Substitutions in a nanobody against a mycobacterial sensor domain-containing protein

The target was a sensor domain-containing protein from Mycobacterium.

Target sequence, possibly a single domain of the protein: MRRIANDEELTARAGADLRRPPPGDVKAPGPCRAVGISDLTFVGGWSTFRSAGYSRVSDDIAPSGIAPFGSVSQAVAVYPNWHAAHQALDQLESLLTACLALNDPKYAFSLDHHDSPTLRIAAQGWMHLYRVQNSVMISVGVVGVEPTERIATAVLQTVTDRIE

Starting nanobody, numbered sequentially along the chain: QVQLVESGGGLVQSGDSLRLSCTASGRIFRFTDLGWYRQAPGKRRELVADITTSGYTEYADSVKGRFTISRDNTKDTVYLQMNSLKPEDTAVYYCNAYNPFFGFDYWGKGTQVTVSS

Predicted starting complex, target first:
Amino acid sequence: MRRIANDEELTARAGADLRRPPPGDVKAPGPCRAVGISDLTFVGGWSTFRSAGYSRVSDDIAPSGIAPFGSVSQAVAVYPNWHAAHQALDQLESLLTACLALNDPKYAFSLDHHDSPTLRIAAQGWMHLYRVQNSVMISVGVVGVEPTERIATAVLQTVTDRIE
Amino acid sequence: QVQLVESGGGLVQSGDSLRLSCTASGRIFRFTDLGWYRQAPGKRRELVADITTSGYTEYADSVKGRFTISRDNTKDTVYLQMNSLKPEDTAVYYCNAYNPFFGFDYWGKGTQVTVSS
């Protein structure tokens, strides 16, 4: 996925195309390891996992001299059925809620539902969206891209549309 | 790709000071926790100091009061000021930029610090 918004081109990020969820922040307090894309984000029971990541690459230097960094991360996990995928999303929400209750300054984010059934976490400059479509749990994370929510939502919709 | 480059290492005498610098390509430091790690021959890599995006610092007990970490996000640079160096500080020092929320875990190639007695 090379374009996300109508004015920005991102290229594939090396090492982001994974077939298994990564461990995430192994130093995180227990449930906080579920933030982002990790083996705690996508709790067990899936049969197929894929991820991808894209980052801004700048060829030209404006008078300011430095192109800003931006990145999109996305992942899908296929569960046995719709019910299993929704259970995984419910479990993720429980873990994220437990993480917030720890009041760890590194894990200070908002948690809410965006146009149910989408789970959203966000802080200044970044956002993750999680959704179930059929038997597939989807995550989309964005950082350093503007406007943050519009781009995250557009990527999520693009991934959702590819799921039959 | 993002690259981290350390500089400022060298050979010094016990009691001397050194300042290490680490610079990143791209403007990623404002989105990452930054750290200095070191590895002496035959030993595991260990945390020396880190600094969060919000500015909170943490130090290994062996360097508290002697080393200071700081960051300058406008230059995409992290520093380690090392005072009162001891022979046991001899190691390769590595810079790390870390944000697992998005899979960022970048390491430099390291810079050698050697402290003679």

All structures and binding effects here are model predictions, and experiments might show something different.

The first design changed L to M at position 34 of the binder, in CDR1, where L34 made no consistent contact with the target. When this substitution was introduced into the template (the best design so far, here the starting nanobody), predicted binding was weakened. The variant could not be placed on the target with confidence, and no lost contact explained why. Position 34 usually points into a nanobody's core, so the more flexible methionine may have supported CDR1 less well. L34 was retained.

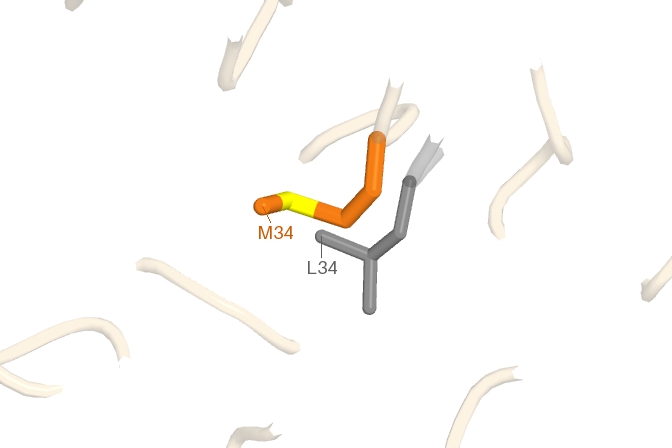
The L to M substitution at position 34, with no target residue near enough to draw; close-ups show the old side chain in gray, the new one in orange and any target residues in blue. These views use one predicted model apiece and draw its polar contacts as dashes; the discussion ignores those that don't recur across predictions.

The next design changed P to L at position 100, in CDR3. P100 lay against G24 and D25 of the target. The substitution appeared to impair predicted binding, and the modelled complex became uncertain. Proline restricts the backbone and is compact, so leucine may have loosened the loop or been too bulky for this spot. The template stayed as it was.

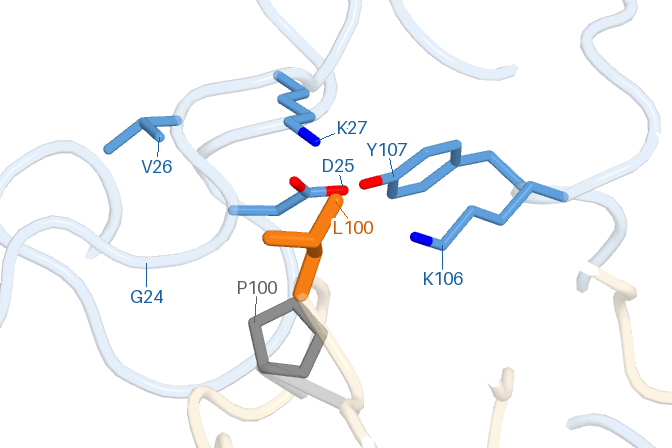
P to L at position 100, laid onto the earlier pose, near target G24, D25, K106 and Y107.

F to G at position 102, also in CDR3, followed. The F102 side chain rested on target W126, H128, G141, V142 and V143, all in strands, and its backbone formed a hydrogen bond with target R13. Following this substitution, the binder was predicted to bind more weakly. No dependable pose emerged. Glycine has no side chain, so it probably left this largely nonpolar surface uncovered while making CDR3 more flexible. F102 was kept.

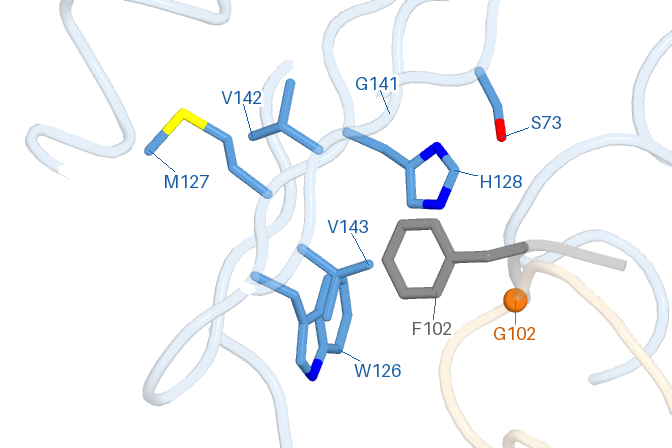
F to G at position 102, laid onto the earlier pose, with target W126, H128 and G141 to V143.

Two substitutions were then made together: E to D at position 58 in CDR2, and Y to W at position 98 in CDR3. E58 had no regular contact with the target, while Y98 only grazed target G24, D25 and V26. The binder bearing both outperformed the template in the prediction. D58 likewise stayed clear of the target, whereas W98 settled against target D25. The larger indole ring may have turned a glancing contact into a useful one, but neither substitution was tested alone, so the credit could not be assigned. This design became the template.

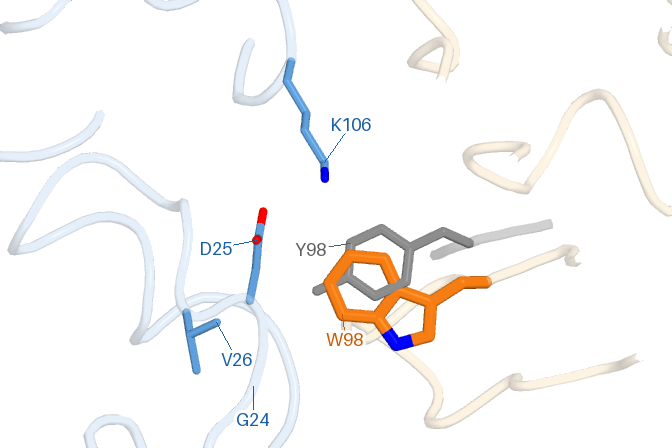
Y to W at position 98, with target G24, D25, V26 and K106.

The following design changed R to I at position 30, in CDR1. R30 had no sustained contact with the target in this template. Following the substitution, the modelled complex was about equally stable. I30 made no lasting contact either, but the binder shifted. Its W98 gained contacts with target R13 and G24, and its D33 came close to the like-charged target D25. Binder R27 left target I66, and both F102 and F104 lost their contacts with target R13. These gains and losses may have roughly cancelled, and the substitution was not carried forward.

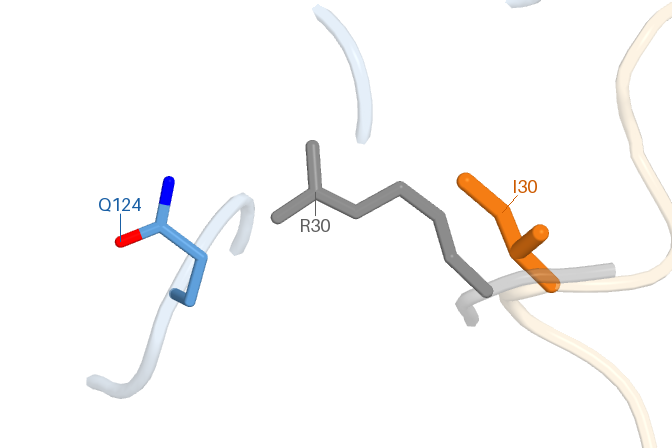
R to I at position 30, with target Q124.

P to L at position 100 was tried again, now alongside D58 and W98. P100 still sat against target G24 and D25. Put simply, the substitution was predicted to make this binder stick to the target far less tightly. The pose was again unreliable. The same direction in both backgrounds suggested that the rigidity or small size of proline mattered here, just ahead of the binder's F101 and F102. The template kept P100.

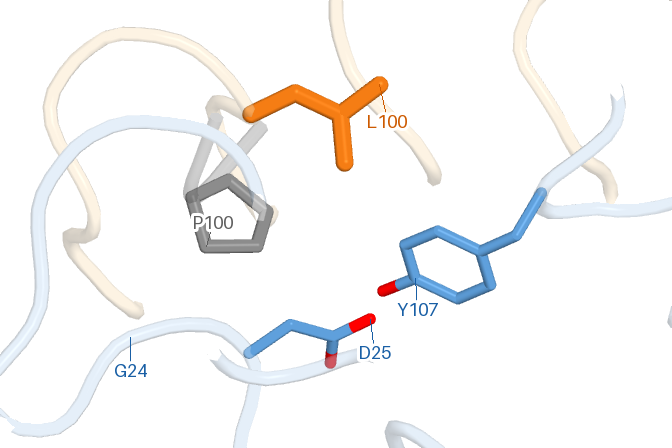
P to L at position 100, with target G24, D25 and Y107.

Next came D to V at position 33, in CDR1. D33 formed a salt bridge with K106, in a loop of the target. When valine was introduced into the template, predicted binding was improved. V33 only brushed K106, but the lysine found another partner in binder D50, which gave up its salt bridge with target K27. Binder W98 moved from target D25 to K106, T52 gained a contact with target P105, and P100 lost its contact with target G24. Removing one acid seemed to let the binder settle differently around the lysine, preserving a charge pair while adding nonpolar contact. The design with V33 became the template.

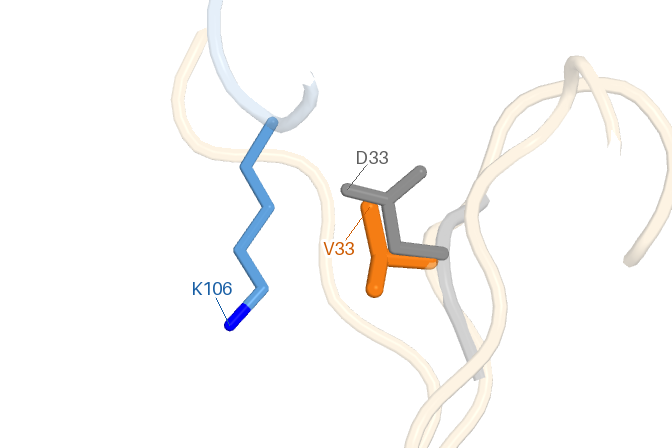
D to V at position 33, with the old binder laid onto the new pose and target K106 drawn.

R to I at position 30 was then repeated on this template, in which R30 lightly touched target Q124 and G144. The substitution appeared to impair predicted binding severely. The variant had no trustworthy pose. Such light contacts did not readily explain so large a loss, particularly as the same substitution had earlier been neutral. The long, charged side chain may have become useful only once the interface had rearranged around V33. R30 stayed.

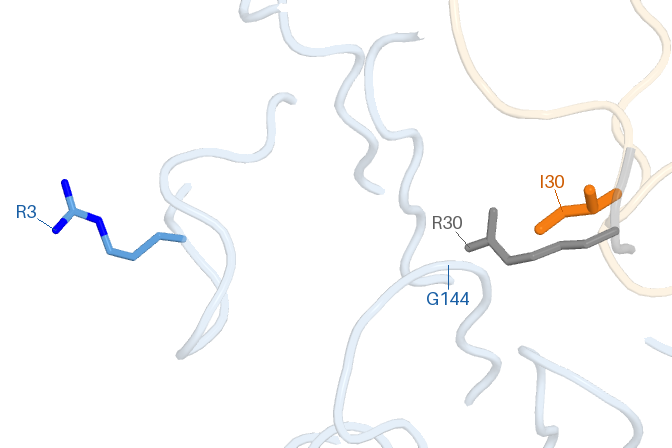
R to I at position 30, with target R3 and G144.

The neighbouring CDR1 residue was changed next, F to N at position 31. F31 lay against target F69 and V143. Following this substitution, the binder was expected to bind much more weakly. Its position on the target could no longer be settled. The phenyl ring had spanned two hydrophobic side chains, one in a loop and one in a strand, and a small polar amide was probably a poor replacement. The template was unchanged.

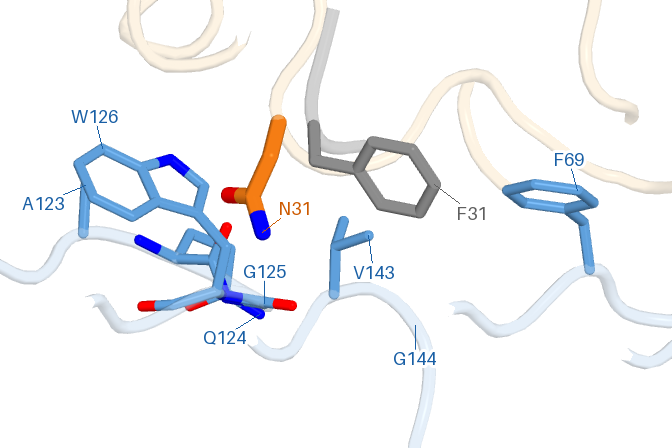
F to N at position 31, laid onto the earlier pose, with target F69, G125, V143 and G144.

Another design combined D to G at position 50 in CDR2 with F to L at position 102. D50 held the salt bridge with target K106, and F102 covered target W126, H128 and G141 to V143. The binder bearing this pair was predicted to underperform the template by a wide margin. No convincing complex was obtained. Glycine could not pair with the lysine, and leucine lacked the broad, flat face of phenylalanine. Either change or both could have been responsible, and neither was kept.

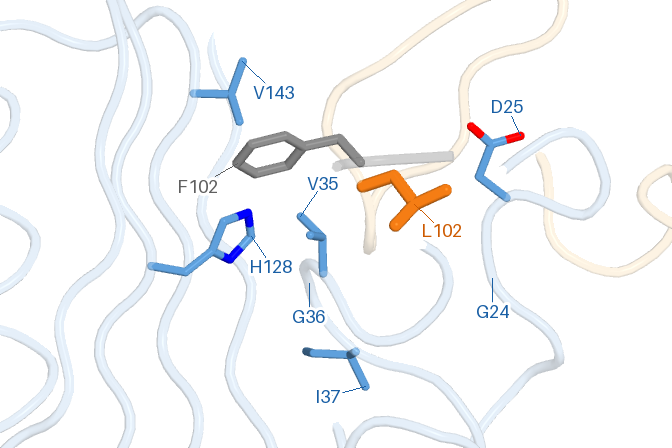
F to L at position 102, with target V35, G36, H128 and V143 among the residues drawn.

F to L at position 104, toward the end of CDR3, was tried next. F104 contacted target F69 and V143. Following the substitution, the computed complex was more stable. L104 kept the contact with F69 but no longer reached V143, and binder P100 gained a contact with target D25. The contacts alone did not clearly account for the gain. Binder F31 and F102 already covered V143, so a smaller hydrophobic residue may have eased crowding there. This design became the template.

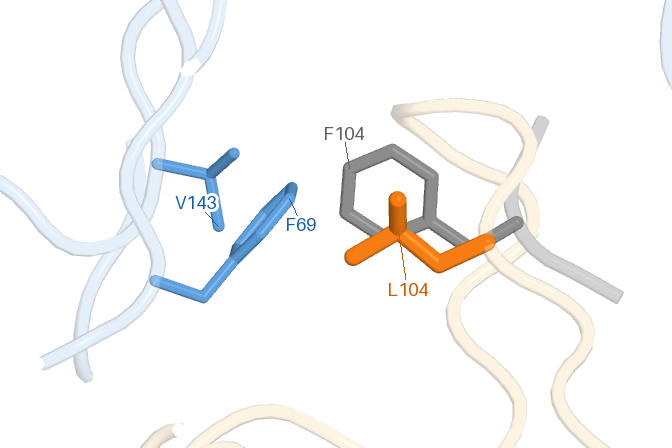
F to L at position 104, with target F69 and V143.

Two CDR1 substitutions were then combined, G to M at position 26 and R to Y at position 30. In this template, G26 formed a hydrogen bond from backbone to backbone with target F69, and R30 formed a salt bridge with target E146. Put simply, the pair made the modelled binder stick less tightly. Both polar interactions disappeared as the pose shifted. M26 leaned on F69, and Y30 lay over target G125, V143 and G144. Binder V33 and F101 gained contacts with target K106 and I121, respectively, but I28 lost F69, and F31 lost both F69 and V143. The new side chains may have displaced better-fitting neighbours, although their separate effects were unknown. Both were discarded.

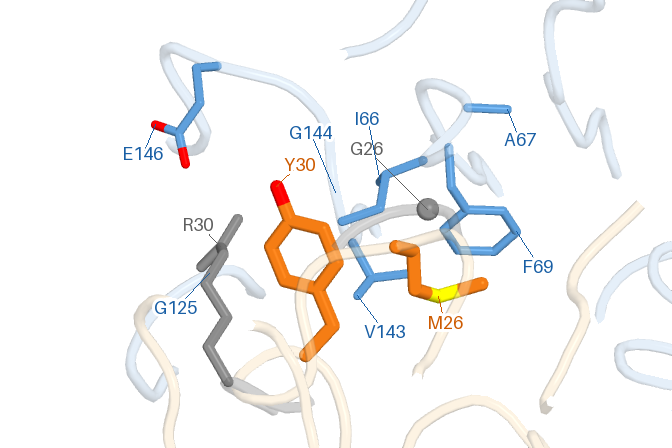
G to M at position 26 and R to Y at position 30, with the old binder laid onto the new pose and target F69, G125, V143, G144 and E146 among the residues drawn.

The next design changed I to V at position 28, in CDR1, where I28 rested against target F69. When this substitution was introduced into the template, predicted binding was greatly weakened. V28 still touched F69, so the contacts did not explain the size of the drop. Valine is one carbon shorter, and may have fitted less snugly against the ring or supported the loop less well. I28 was retained.

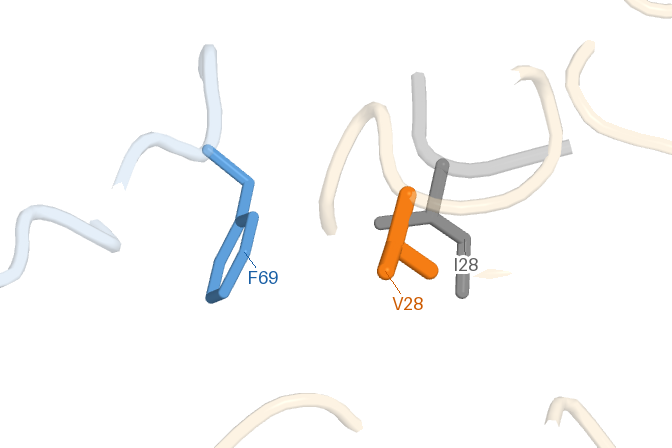
I to V at position 28, with target F69.

F to Y at position 101, in CDR3, followed. F101 sat among target V35, Y107, F109 and W126, with a hydrogen bond from its backbone to target H128. The substitution appeared to impair computed binding markedly. Y101 kept all these contacts, and binder V33 even gained one with target K106, so no lost contact accounted for the result. The added hydroxyl may have been costly to bury in such a hydrophobic pocket. The template kept F101.

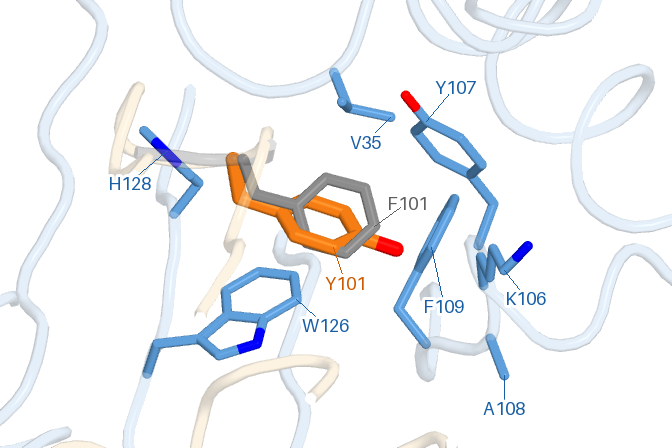
F to Y at position 101, with target V35, Y107, F109, W126 and H128.

Another design changed F to Y at position 102, where the ring lay across target W126, H128 and G141 to V143. Following this substitution, the binder was predicted to bind far more weakly. It could not be positioned reliably. The hydroxyl may have lacked room or a polar partner. Together with the glycine result, and less directly the design containing leucine, this suggested a site closely matched to phenylalanine. The substitution was not adopted.

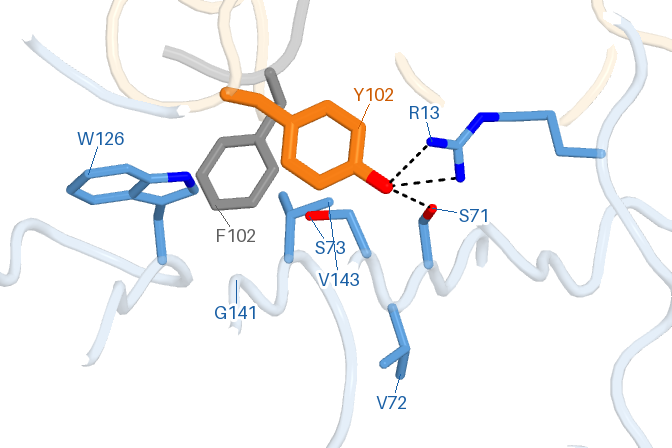
F to Y at position 102, with target S71, S73, W126, G141 and V143 among the residues drawn.

The best design overall carried D to V at position 33, E to D at position 58, Y to W at position 98 and F to L at position 104. It was predicted to bind far better than the starting nanobody, and its modelled interface was confident.

Final sequence: QVQLVESGGGLVQSGDSLRLSCTASGRIFRFTVLGWYRQAPGKRRELVADITTSGYTDYADSVKGRFTISRDNTKDTVYLQMNSLKPEDTAVYYCNAWNPFFGLDYWGKGTQVTVSS

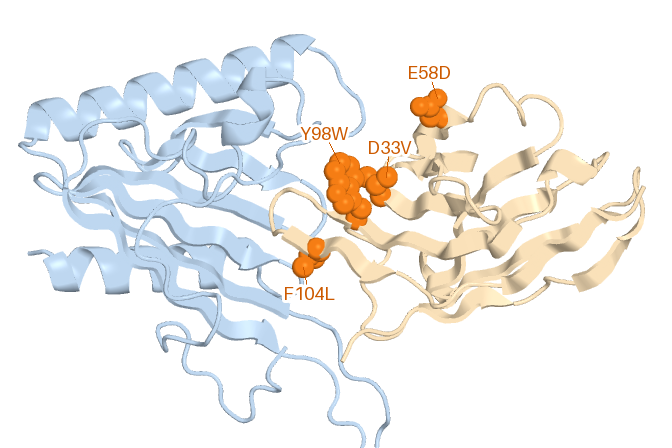
The whole final complex, with the target in pale blue, the binder in pale orange and the side chains that differ from the start as orange spheres.

For this target, the predictions favored a hydrophobic centre supplied by CDR3. Binder F101 occupied the pocket of target V35, Y107, F109 and W126, and F102 covered the strand surface from W126 and H128 to G141, V142 and V143. Both positions preferred phenylalanine to tyrosine, and compact P100 beside them was preferred to leucine. Target F69 was best served by nonpolar neighbours, including binder I28, F31 and L104, with the backbone of G26 adding a hydrogen bond.

Around that centre, the predictions favored an acid at binder position 50 paired with target K106, flanked by W98 and with valine in place of aspartate at position 33. They also favored R30 opposite target E146. The support for D50, W98 and G26 came from paired substitutions and was less certain. Changes to avoid were added hydroxyls at positions 101 and 102, removal of the ring at 102, a small polar residue at 31, a shorter one at 28, methionine at 34, and loss of R30 once V33 was in place.